A leucine on one of the target's loops, right after a proline, offers a binder a small hydrophobic knob to close around. The target is a bifunctional DNA primase/polymerase from Streptomyces, possibly just one domain of it, and the binder was a 125-residue nanobody. Every structure and binding effect described here is a model's prediction, not an experimental finding.

Target sequence: MLPDELTTRDRWVRRSAAKVPLTSAGMAASSTDPQTWSTYKNAAASTVGVGLGFVLSDEDDVVCLDLDHCLNPLTGQLAPWAAAILRDAGATYVEVSPSGDGLHIWGRASVRQGRRIRRPDGTAVEVYGTDRYIAMTGRRHGSCPSLLADLSAVVSKLTA

Starting nanobody: DVQLVESGGGLVQPGGSLRLSCAASGRISDDLTMGWFRQAPGKEREFVVAIIPENNTFDAVSLEGRFTISRDNAKNTVYLQINSLRPEDTAVYYCASKEYPSVGGGPKPREVIYWGQGTLVTVSS

Here is the predicted structure of the unmutated complex.
């Protein structure tokens, strides 16, 4: 189940298999044009494309940490660097990315930072907070809650 | 349902090479991940390697890079190249595939792993 904090926002789009954002009617959508976004209800009822996306906006403090290429898609084993970040994030909503090999960690950061790339030991981590849509899979990682926790400390650590 | 057919197993000498094939048929989704497991006599099935739609791969670290996966998308076929074969590589090799449900795409299939019937690789001195 997706967090209510996301589903009650009217910032939803459909997405194509090529990860192109689409309106619920199949026209081009934009992560910076609110007129192309819809309610969760309308986007979920649409059959356009292959799935949903949620648009990040600076109107709130919702953030997504994008951990790429960290999850074995067949065994579910997590790379040690990603496991450490997940431990630091604590009890918050986490889902598996569309490719099956990454994690999207959702939460709130009290001080928003711009996009960052952190590469300890060759890792790829990005922090998104605005002007970006994130593909939503609903594939919960583990037994995570459907809540957005405060990720300020984790974000501060990754962007230091 | 997805059906998987392995081929290419057989008897090889230590230090040799072998290429296994796995052809997928039936209901194929765009998000299909494929890979290989193996099961030696008296042991549990273990992960070998996987490939995702964007051709990123995951290898079992203990296999020291001797196993390479590749994909032919036109044929829905993956290959396992096994190099520098050792007697401990003797096992039945299984092709596996996995689909994920997508949110907003309806109440369609739960996360399911499909298995082939296996192909035997024997490495004898």
């Amino acid at each position: 189940m997706l967090p209510d904090e996301l589903t009650t926002r009217d910032r939803w789009v459909r997405r194509s298999a090529a990860k192109v954002p689409l309106t619920s009617a199949g026209m081009a959508a934009s992560s910076t044009d609110p007129q192309t976004w819809s309610t969760y209800k309308n986007a979920a009822a649409s059959t356009v494309g292959v799935g949903l996306g949620f648009v990040l906006s600076d109107e709130d403090d919702v953030v997504c940490l994008d951990l790429d290429h960290c999850l074995n898609p067949l065994t579910g084993q997590l790379a040690p660097w990603a496991a450490a970040i997940l431990r630091d994030a604590g009890a918050t909503y986490v889902e598996v990315s569309p490719s099956g090999d990454g994690l999207h960690i959702w939460g709130r950061a009290s001080v928003r930072q711009g996009r960052r790339i952190r590469r300890p030991d060759g890792t790829a981590v990005e922090v998104y907070g605005t002007d970006r849509y994130i593909a939503m899979t609903g594939r919960r990682h583990g037994s995570c809650p459907s809540l957005l926790a405060d990720l300020s400390a984790v974000v501060s650590k990754l962007t230091a | 349902d997805v059906q998987l057919v392995e081929s290419g197993g057989g008897l090889v000498q230590p230090g040799g090479s072998l290429r296994l094939s796995c052809a997928a048929s039936g209901r194929i989704s765009d998000d299909l991940t494929m890979g290989w497991f193996r099961q030696a006599p008296g042991k549990e099935r273990e992960f070998v390697v996987a490939i995702i739609p964007e051709n990123n791969t995951f290898d079992a670290v203990s296999l020291e890079g001797r196993f390479t996966i590749s994909r032919d998308n036109a044929k829905n076929t993956v290959y396992l190249q096994i190099n520098s074969l050792r007697p401990e590589d003797t096992a039945v090799y299984y092709c596996a595939s996995k689909e994920y449900p997508s949110v907003g795409g309806g109440p369609k299939p739960r996360e399911v792993i499909y298995w082939g019937q296996g192909t035997l690789v024997t490495v004898s001195s």

Numbering runs sequentially along each chain, without an antibody scheme. That leucine is the target's Leu74, and the starting nanobody surrounded it with Thr33, Phe37, Phe47, Ala50 and Lys98. Its Ile52 and Phe58 lay against the target's Pro73 and Asp101, its Glu54 formed a salt bridge with the target's Lys19, and its Tyr100 reached the target's Arg139. Each trial mutated the parent, the best nanobody so far.

## Trial 1: positions 58 and 100

With Phe58 to Tyr and Tyr100 to Asp, the design ranked worse, and the parent stayed. Tyr58 traded contact with the target's Asp101 for His69. Asp100 lost both the tyrosine's hydrogen bond to the target's Pro73 backbone and its contact with Arg139, probably the greater cost.

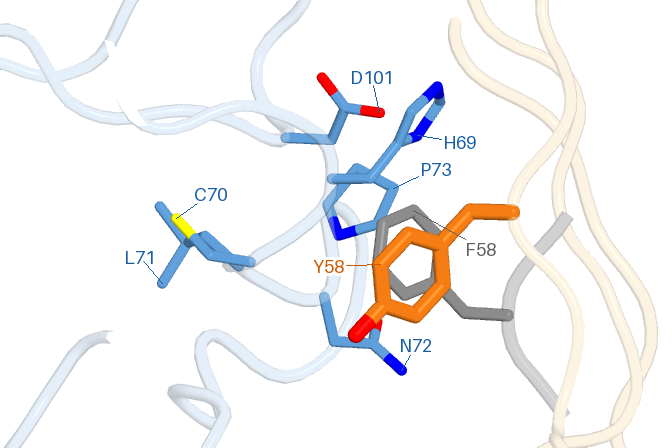
Phe58 to Tyr near the target's His69, Pro73 and Asp101, with the old side chain gray, the new one orange and target residues blue. Dashes in these pictures mark polar contacts in a single prediction; some don't hold up in repeat predictions, and the text doesn't count them.

## Trial 2: positions 57 and 98

Thr57 to Ser with Lys98 to Tyr was computed to be highly unfavorable and was dropped. No reliable binding pose emerged. Thr57 had no stable contact, but Lys98 had hydrogen-bonded to the target's Pro73 backbone and lain along Leu74, a dual role that a rigid ring may not fill.

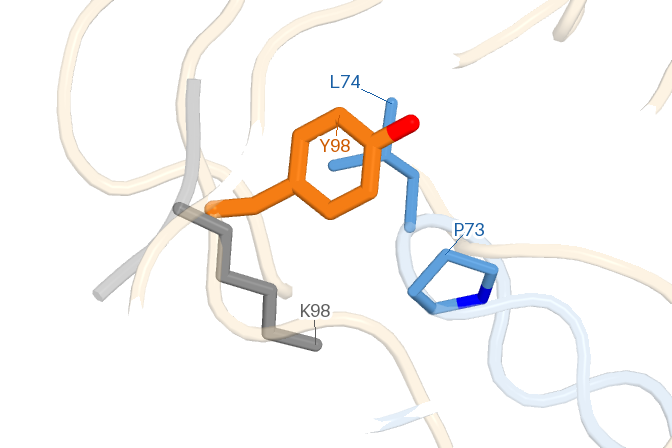
Lys98 to Tyr, overlaid on the parent's pose beside the target's Pro73 and Leu74.

## Trial 3: positions 50 and 100

Ala50 to Glu and Tyr100 to His made predicted binding far weaker, and both were discarded. The model could not place the nanobody with confidence. Glutamate would put a charge where alanine had met the target's hydrophobic Leu74, and histidine may be too short for tyrosine's hydrogen bond.

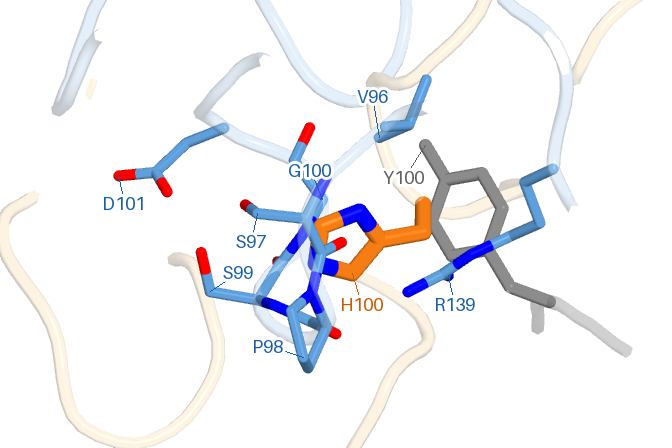
Tyr100 to His, overlaid on the parent's pose near the target's Ser99, Gly100 and Arg139.

## Trial 4: positions 30 and 33

Asp30 to Met plus Thr33 to Met ranked far worse, leaving the parent in place. The pose became uncertain. Asp30 had no lasting contact, whereas Thr33 had sat against the target's Pro73 and Leu74, where methionine's length may not fit.

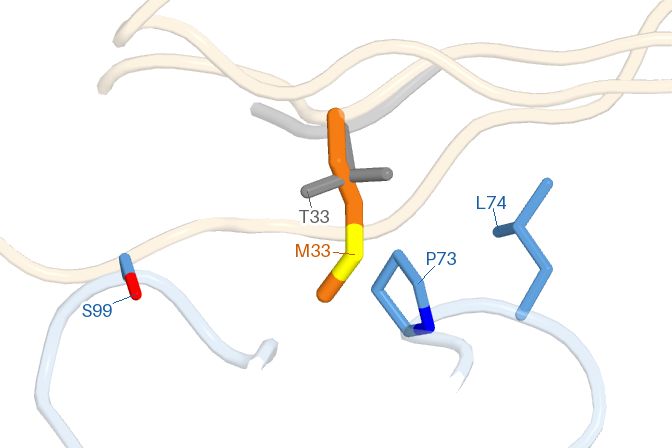
Thr33 to Met, overlaid on the parent's pose by the target's Pro73, Leu74 and Ser99.

## Trial 5: positions 35 and 57

The variant with Gly35 to Ser and Thr57 to Asp was expected to be a much weaker binder and was set aside. It had no dependable pose. Gly35 had only grazed the target's Leu74 and Thr57 had no stable partner, so the contacts explain little.

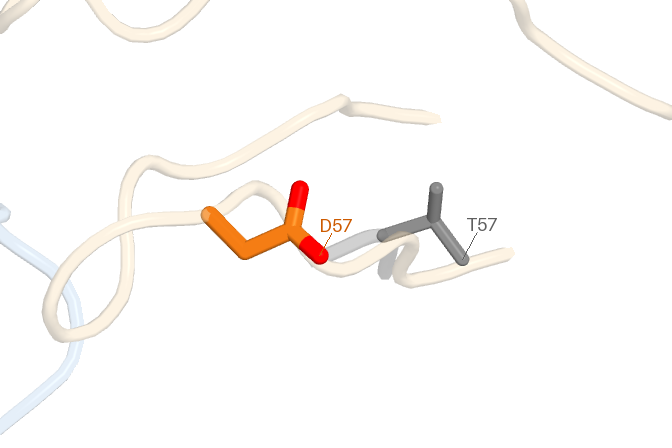
Thr57 to Asp, overlaid on the parent's pose, with no target residue close enough to draw.

## Trial 6: positions 52 and 102

Ile52 to Val with Ser102 to Tyr ranked better and became the parent. Valine kept the target's Pro73 and Asp101 but let go of Ser99, while Tyr102 had no stable contact. The nanobody's Asn56 and Thr57 backbone gained hydrogen bonds to the target's Asp101 and His69, respectively, though its Tyr100 lost the bond to Pro73. The smaller valine may have let CDR2 settle closer.

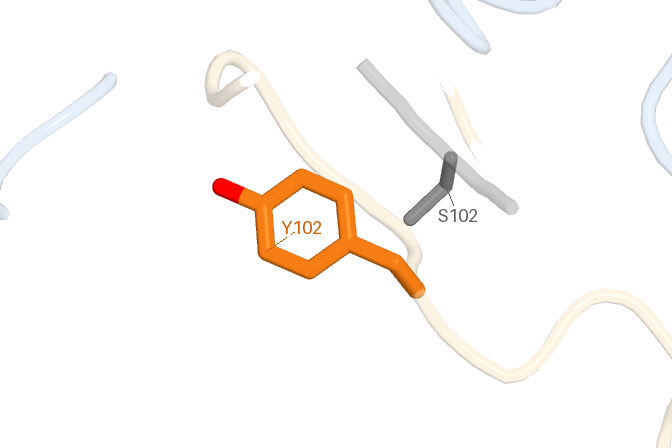
Ser102 to Tyr, with the old binder overlaid on the new pose and no target residue close enough to draw.

## Trial 7: positions 56 and 58

After Asn56 to His and Phe58 to Tyr, predicted binding was stronger, and both were carried forward. His56 stayed against the target's His69 but gave up asparagine's hydrogen bond to Asp101. Tyr58 kept its ring against the target's Pro73 and hydrogen-bonded to both Asp101 and the Leu71 backbone. Its hydroxyl seems to suit this polar rim, suggesting that Asp100 was the liability in trial 1, although the parent had changed since.

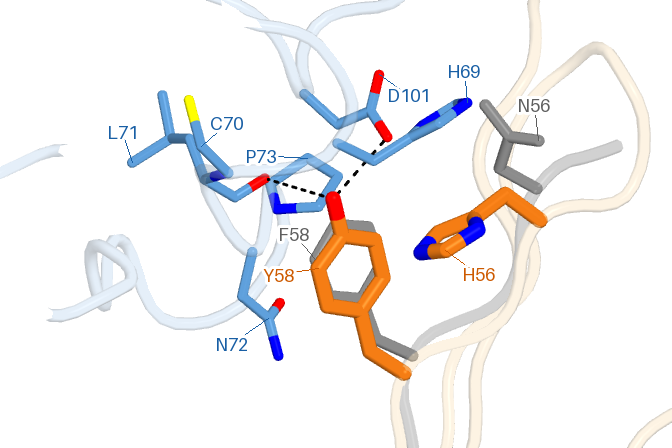
Asn56 to His and Phe58 to Tyr beside the target's His69, Leu71, Pro73 and Asp101.

## Trial 8: positions 50 and 100

Ala50 to Pro and Tyr100 to Phe were computed to be strongly unfavorable together, so neither was kept. No convincing pose was found. Proline could distort the strand that held Ala50 against the target's Leu74, and the ring beside the target's Arg139 lost its hydroxyl.

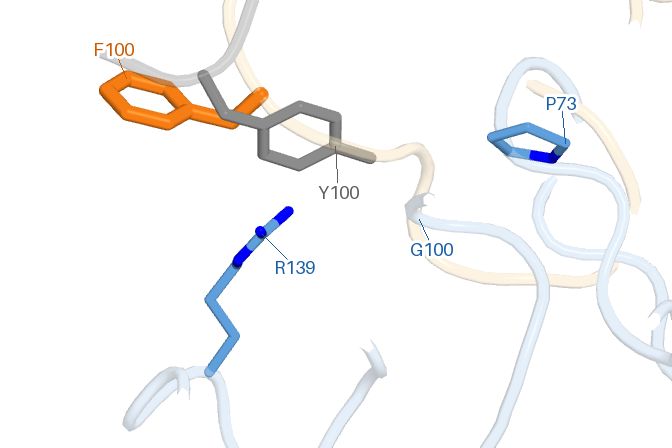
Tyr100 to Phe, overlaid on the parent's pose near the target's Pro73, Gly100 and Arg139.

## Trial 9: positions 52 and 56

Val52 to Thr with His56 to Arg ranked worse and was dropped. Arg56 gained a salt bridge with the target's Asp101 and hydrogen bonds to His69 and Ser99. However, Thr52 lost the target's Pro73, and the nanobody's Tyr58 lost its bond to Leu71. The new polar contacts apparently did not compensate.

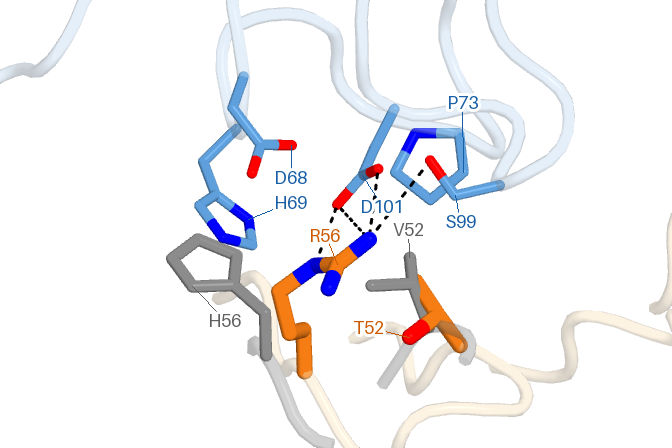
Val52 to Thr and His56 to Arg near the target's His69, Pro73, Ser99 and Asp101.

## Trial 10: positions 53 and 58

Pro53 to Arg and Tyr58 to His left predicted binding about the same, and the parent stayed. Arg53 approached the target's like-charged Arg15 and Lys19, and His58 kept the hydrogen bond to Asp101 but not to Leu71. The nanobody's Lys98 also lost its contacts, perhaps offset by a new backbone bond between its Val103 and the target's Thr137.

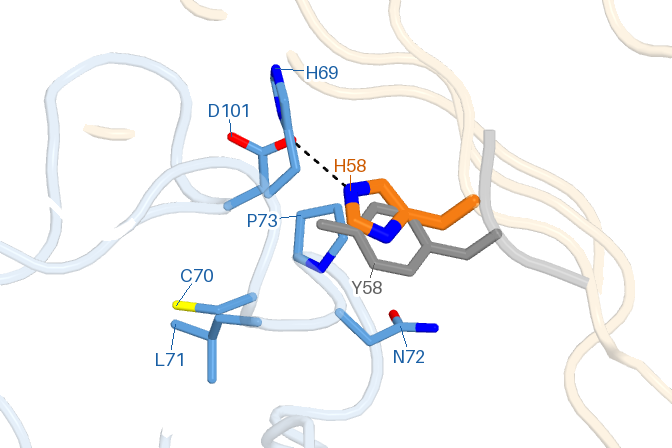
Tyr58 to His among the target's His69, Leu71, Pro73 and Asp101.

## Trial 11: positions 98 and 102

Lys98 to Met plus Tyr102 to Met gave much weaker predicted binding and went no further. The model found no trustworthy pose. Methionine cannot reproduce lysine's hydrogen bond to the target's Pro73 backbone, and the Tyr102 ring, by then resting on the target's Val50, was also gone.

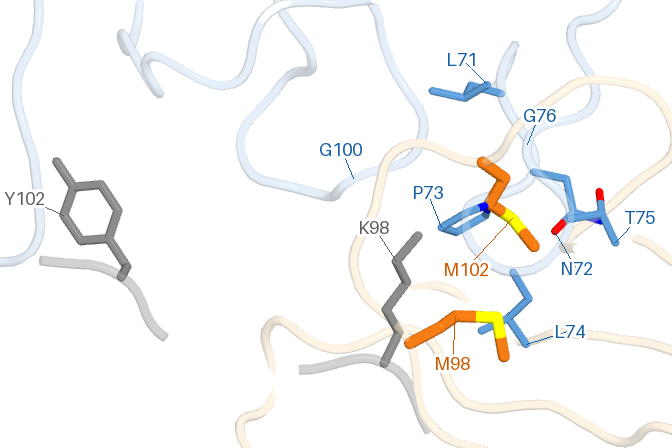
Lys98 to Met and Tyr102 to Met, overlaid on the parent's pose, with the target's Pro73, Leu74 and nearby residues.

## Trial 12: positions 53 and 100

With Pro53 to His and Tyr100 to Asp, the design ranked far worse and was discarded. His53 only brushed the target's Pro98, while Asp100 formed a salt bridge with Arg139. But the pose shifted, separating the nanobody's Val52 from the target's Asp101 and breaking Tyr58's bond to Leu71. The charge pair may have come at the expense of the wider fit.

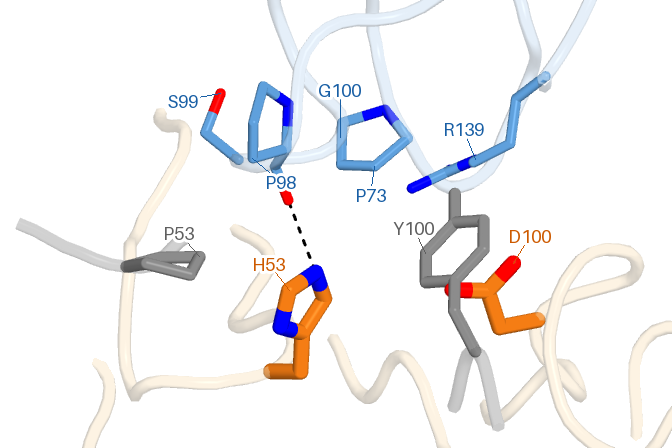
Pro53 to His and Tyr100 to Asp near the target's Pro98, Ser99 and Arg139.

## Trial 13: positions 32 and 113

Leu32 to His with Ile113 to Thr was expected to be a stronger binder and became the parent. Neither new side chain held a stable target contact. Instead, the backbones of the nanobody's Gly105 and Gly106 hydrogen-bonded to the target's Arg14 and Ala44, respectively, and its Pro107 met the target's Leu52. The effect was probably indirect, through the shape of CDR3.

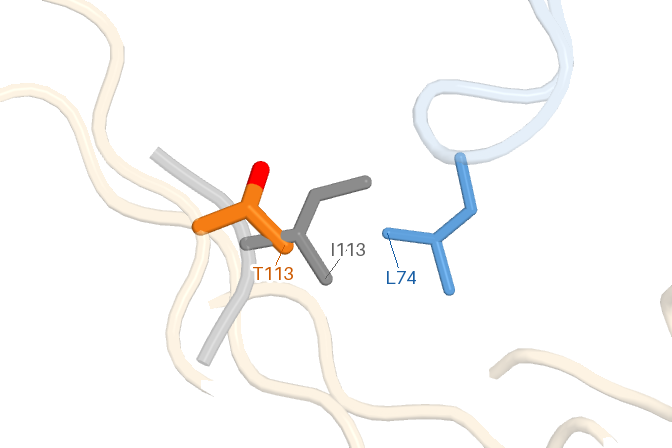
Ile113 to Thr near the target's Leu74.

## Trial 14: positions 31 and 52

Asp31 to Val and Val52 to Thr were computed to be unfavorable, and the parent stood. Position 31 had no stable contact either way. Thr52 only skimmed the target's Pro73 and Asp101, and the nanobody's Glu54 lost its salt bridge with Lys19. Swapping a methyl for a hydroxyl may have loosened CDR2.

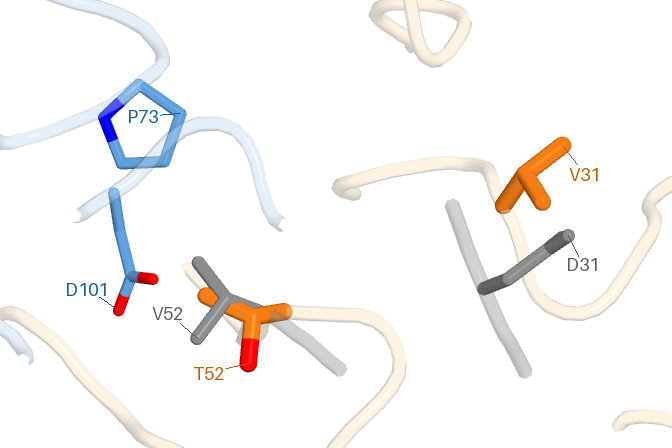
Asp31 to Val and Val52 to Thr, with the target's Pro73 and Asp101.

## Trial 15: positions 33 and 52

Predicted binding was weaker with Thr33 to Ser and Val52 to Thr, so both were dropped. Ser33 gained a hydrogen bond to the target's Ser99 backbone but lost Leu74, and Thr52 lost Pro73. Each mutation removed a methyl group, plausibly thinning the cover over the hydrophobic knob.

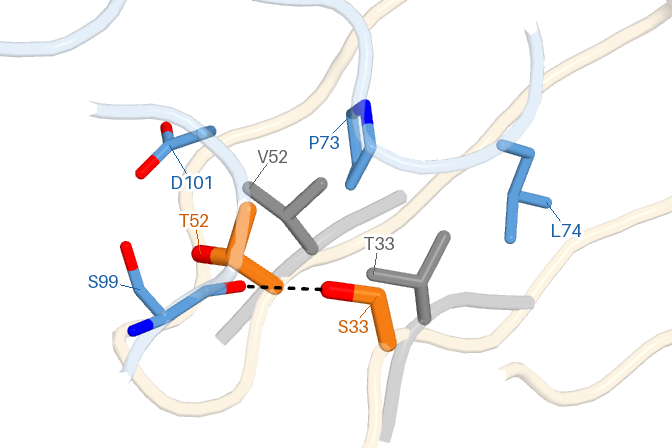
Thr33 to Ser and Val52 to Thr beside the target's Pro73, Leu74, Ser99 and Asp101.

## Trial 16: positions 33 and 111

Thr33 to Ser with Glu111 to Asp ranked worse and was not kept. Serine again held the target's Pro73 but not Leu74, suggesting that threonine's methyl matters. The shorter Asp111 also lost glutamate's faint contact with the target's Arg139.

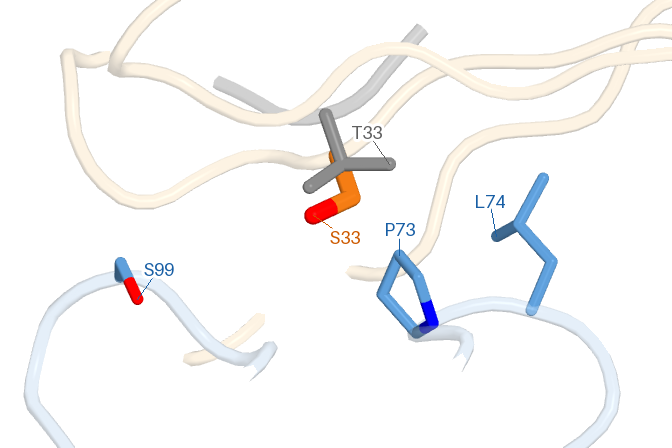
Thr33 to Ser near the target's Pro73, Leu74 and Ser99.

## Trial 17: positions 56 and 100

His56 to Lys and Tyr100 to Glu produced far weaker predicted binding, and the parent remained. No pose could be assigned confidently. Flexible charged chains had replaced rings that rested on the target's His69 and on its Gly100 and Arg139, surfaces that may prefer a flat partner.

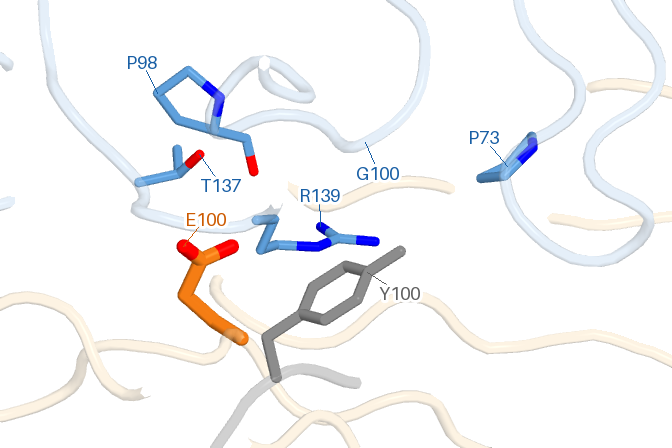
Tyr100 to Glu, overlaid on the parent's pose near the target's Gly100, Thr137 and Arg139.

## Trial 18: positions 108 and 109

Lys108 to Arg with Pro109 to Val ranked about the same, so the parent was retained. Arg108, like lysine, hardly reached the target's Thr137. Val109, which has the backbone NH that proline lacks, gained a backbone hydrogen bond with that residue but lost the target's Gly138, apparently an even trade.

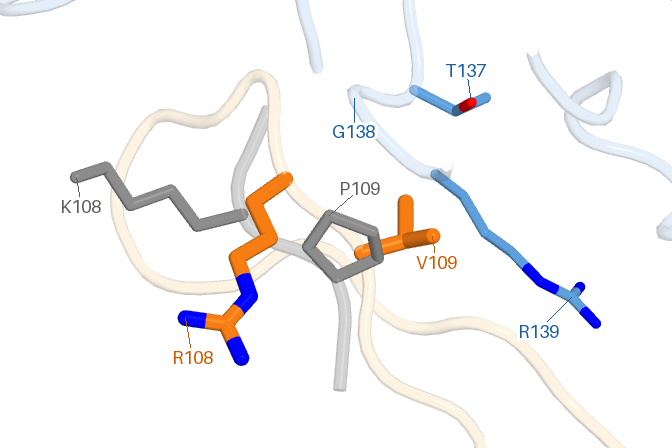
Lys108 to Arg and Pro109 to Val beside the target's Thr137, Gly138 and Arg139.

## The final design

The best design came from trial 13 and ranked far better than the start, with a confidently predicted interface. It carried Leu32 to His, Ile52 to Val, Asn56 to His, Phe58 to Tyr, Ser102 to Tyr and Ile113 to Thr.

Final nanobody: DVQLVESGGGLVQPGGSLRLSCAASGRISDDHTMGWFRQAPGKEREFVVAIVPENHTYDAVSLEGRFTISRDNAKNTVYLQINSLRPEDTAVYYCASKEYPYVGGGPKPREVTYWGQGTLVTVSS

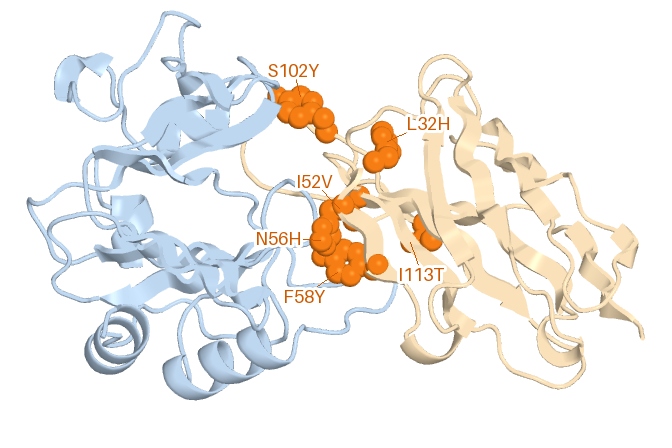
The final complex, with the target pale blue, the nanobody pale orange and side chains that differ from the start as orange spheres.

## What this target wants

Mutations always came in pairs, so single-position preferences are inferences. The predictions favor a snug, mostly nonpolar cradle for the target's Pro73 and Leu74, built from the nanobody's compact Thr33, Ala50 and Val52 and its aromatic Phe37 and Phe47, with Lys98 donating a hydrogen bond to the target's backbone. At the rim, they favor a ring at binder position 58 that can hydrogen-bond to the target's Asp101, His56 against the target's His69, and Glu54 opposite its Lys19.

In CDR3, they favor Tyr100 against the target's Arg139, since every variant replacing it ranked worse. Tyr102 and the Gly105 to Pro107 stretch extended the final interface to the target's Arg14, Ala44, Val50 and Leu52.

The predictions argue against bulk at binder position 33, charge or proline at 50, replacing Lys98, and losing a methyl at 33 or 52. They also disfavor gaining a salt bridge at the cost of the fit around the target's proline and leucine.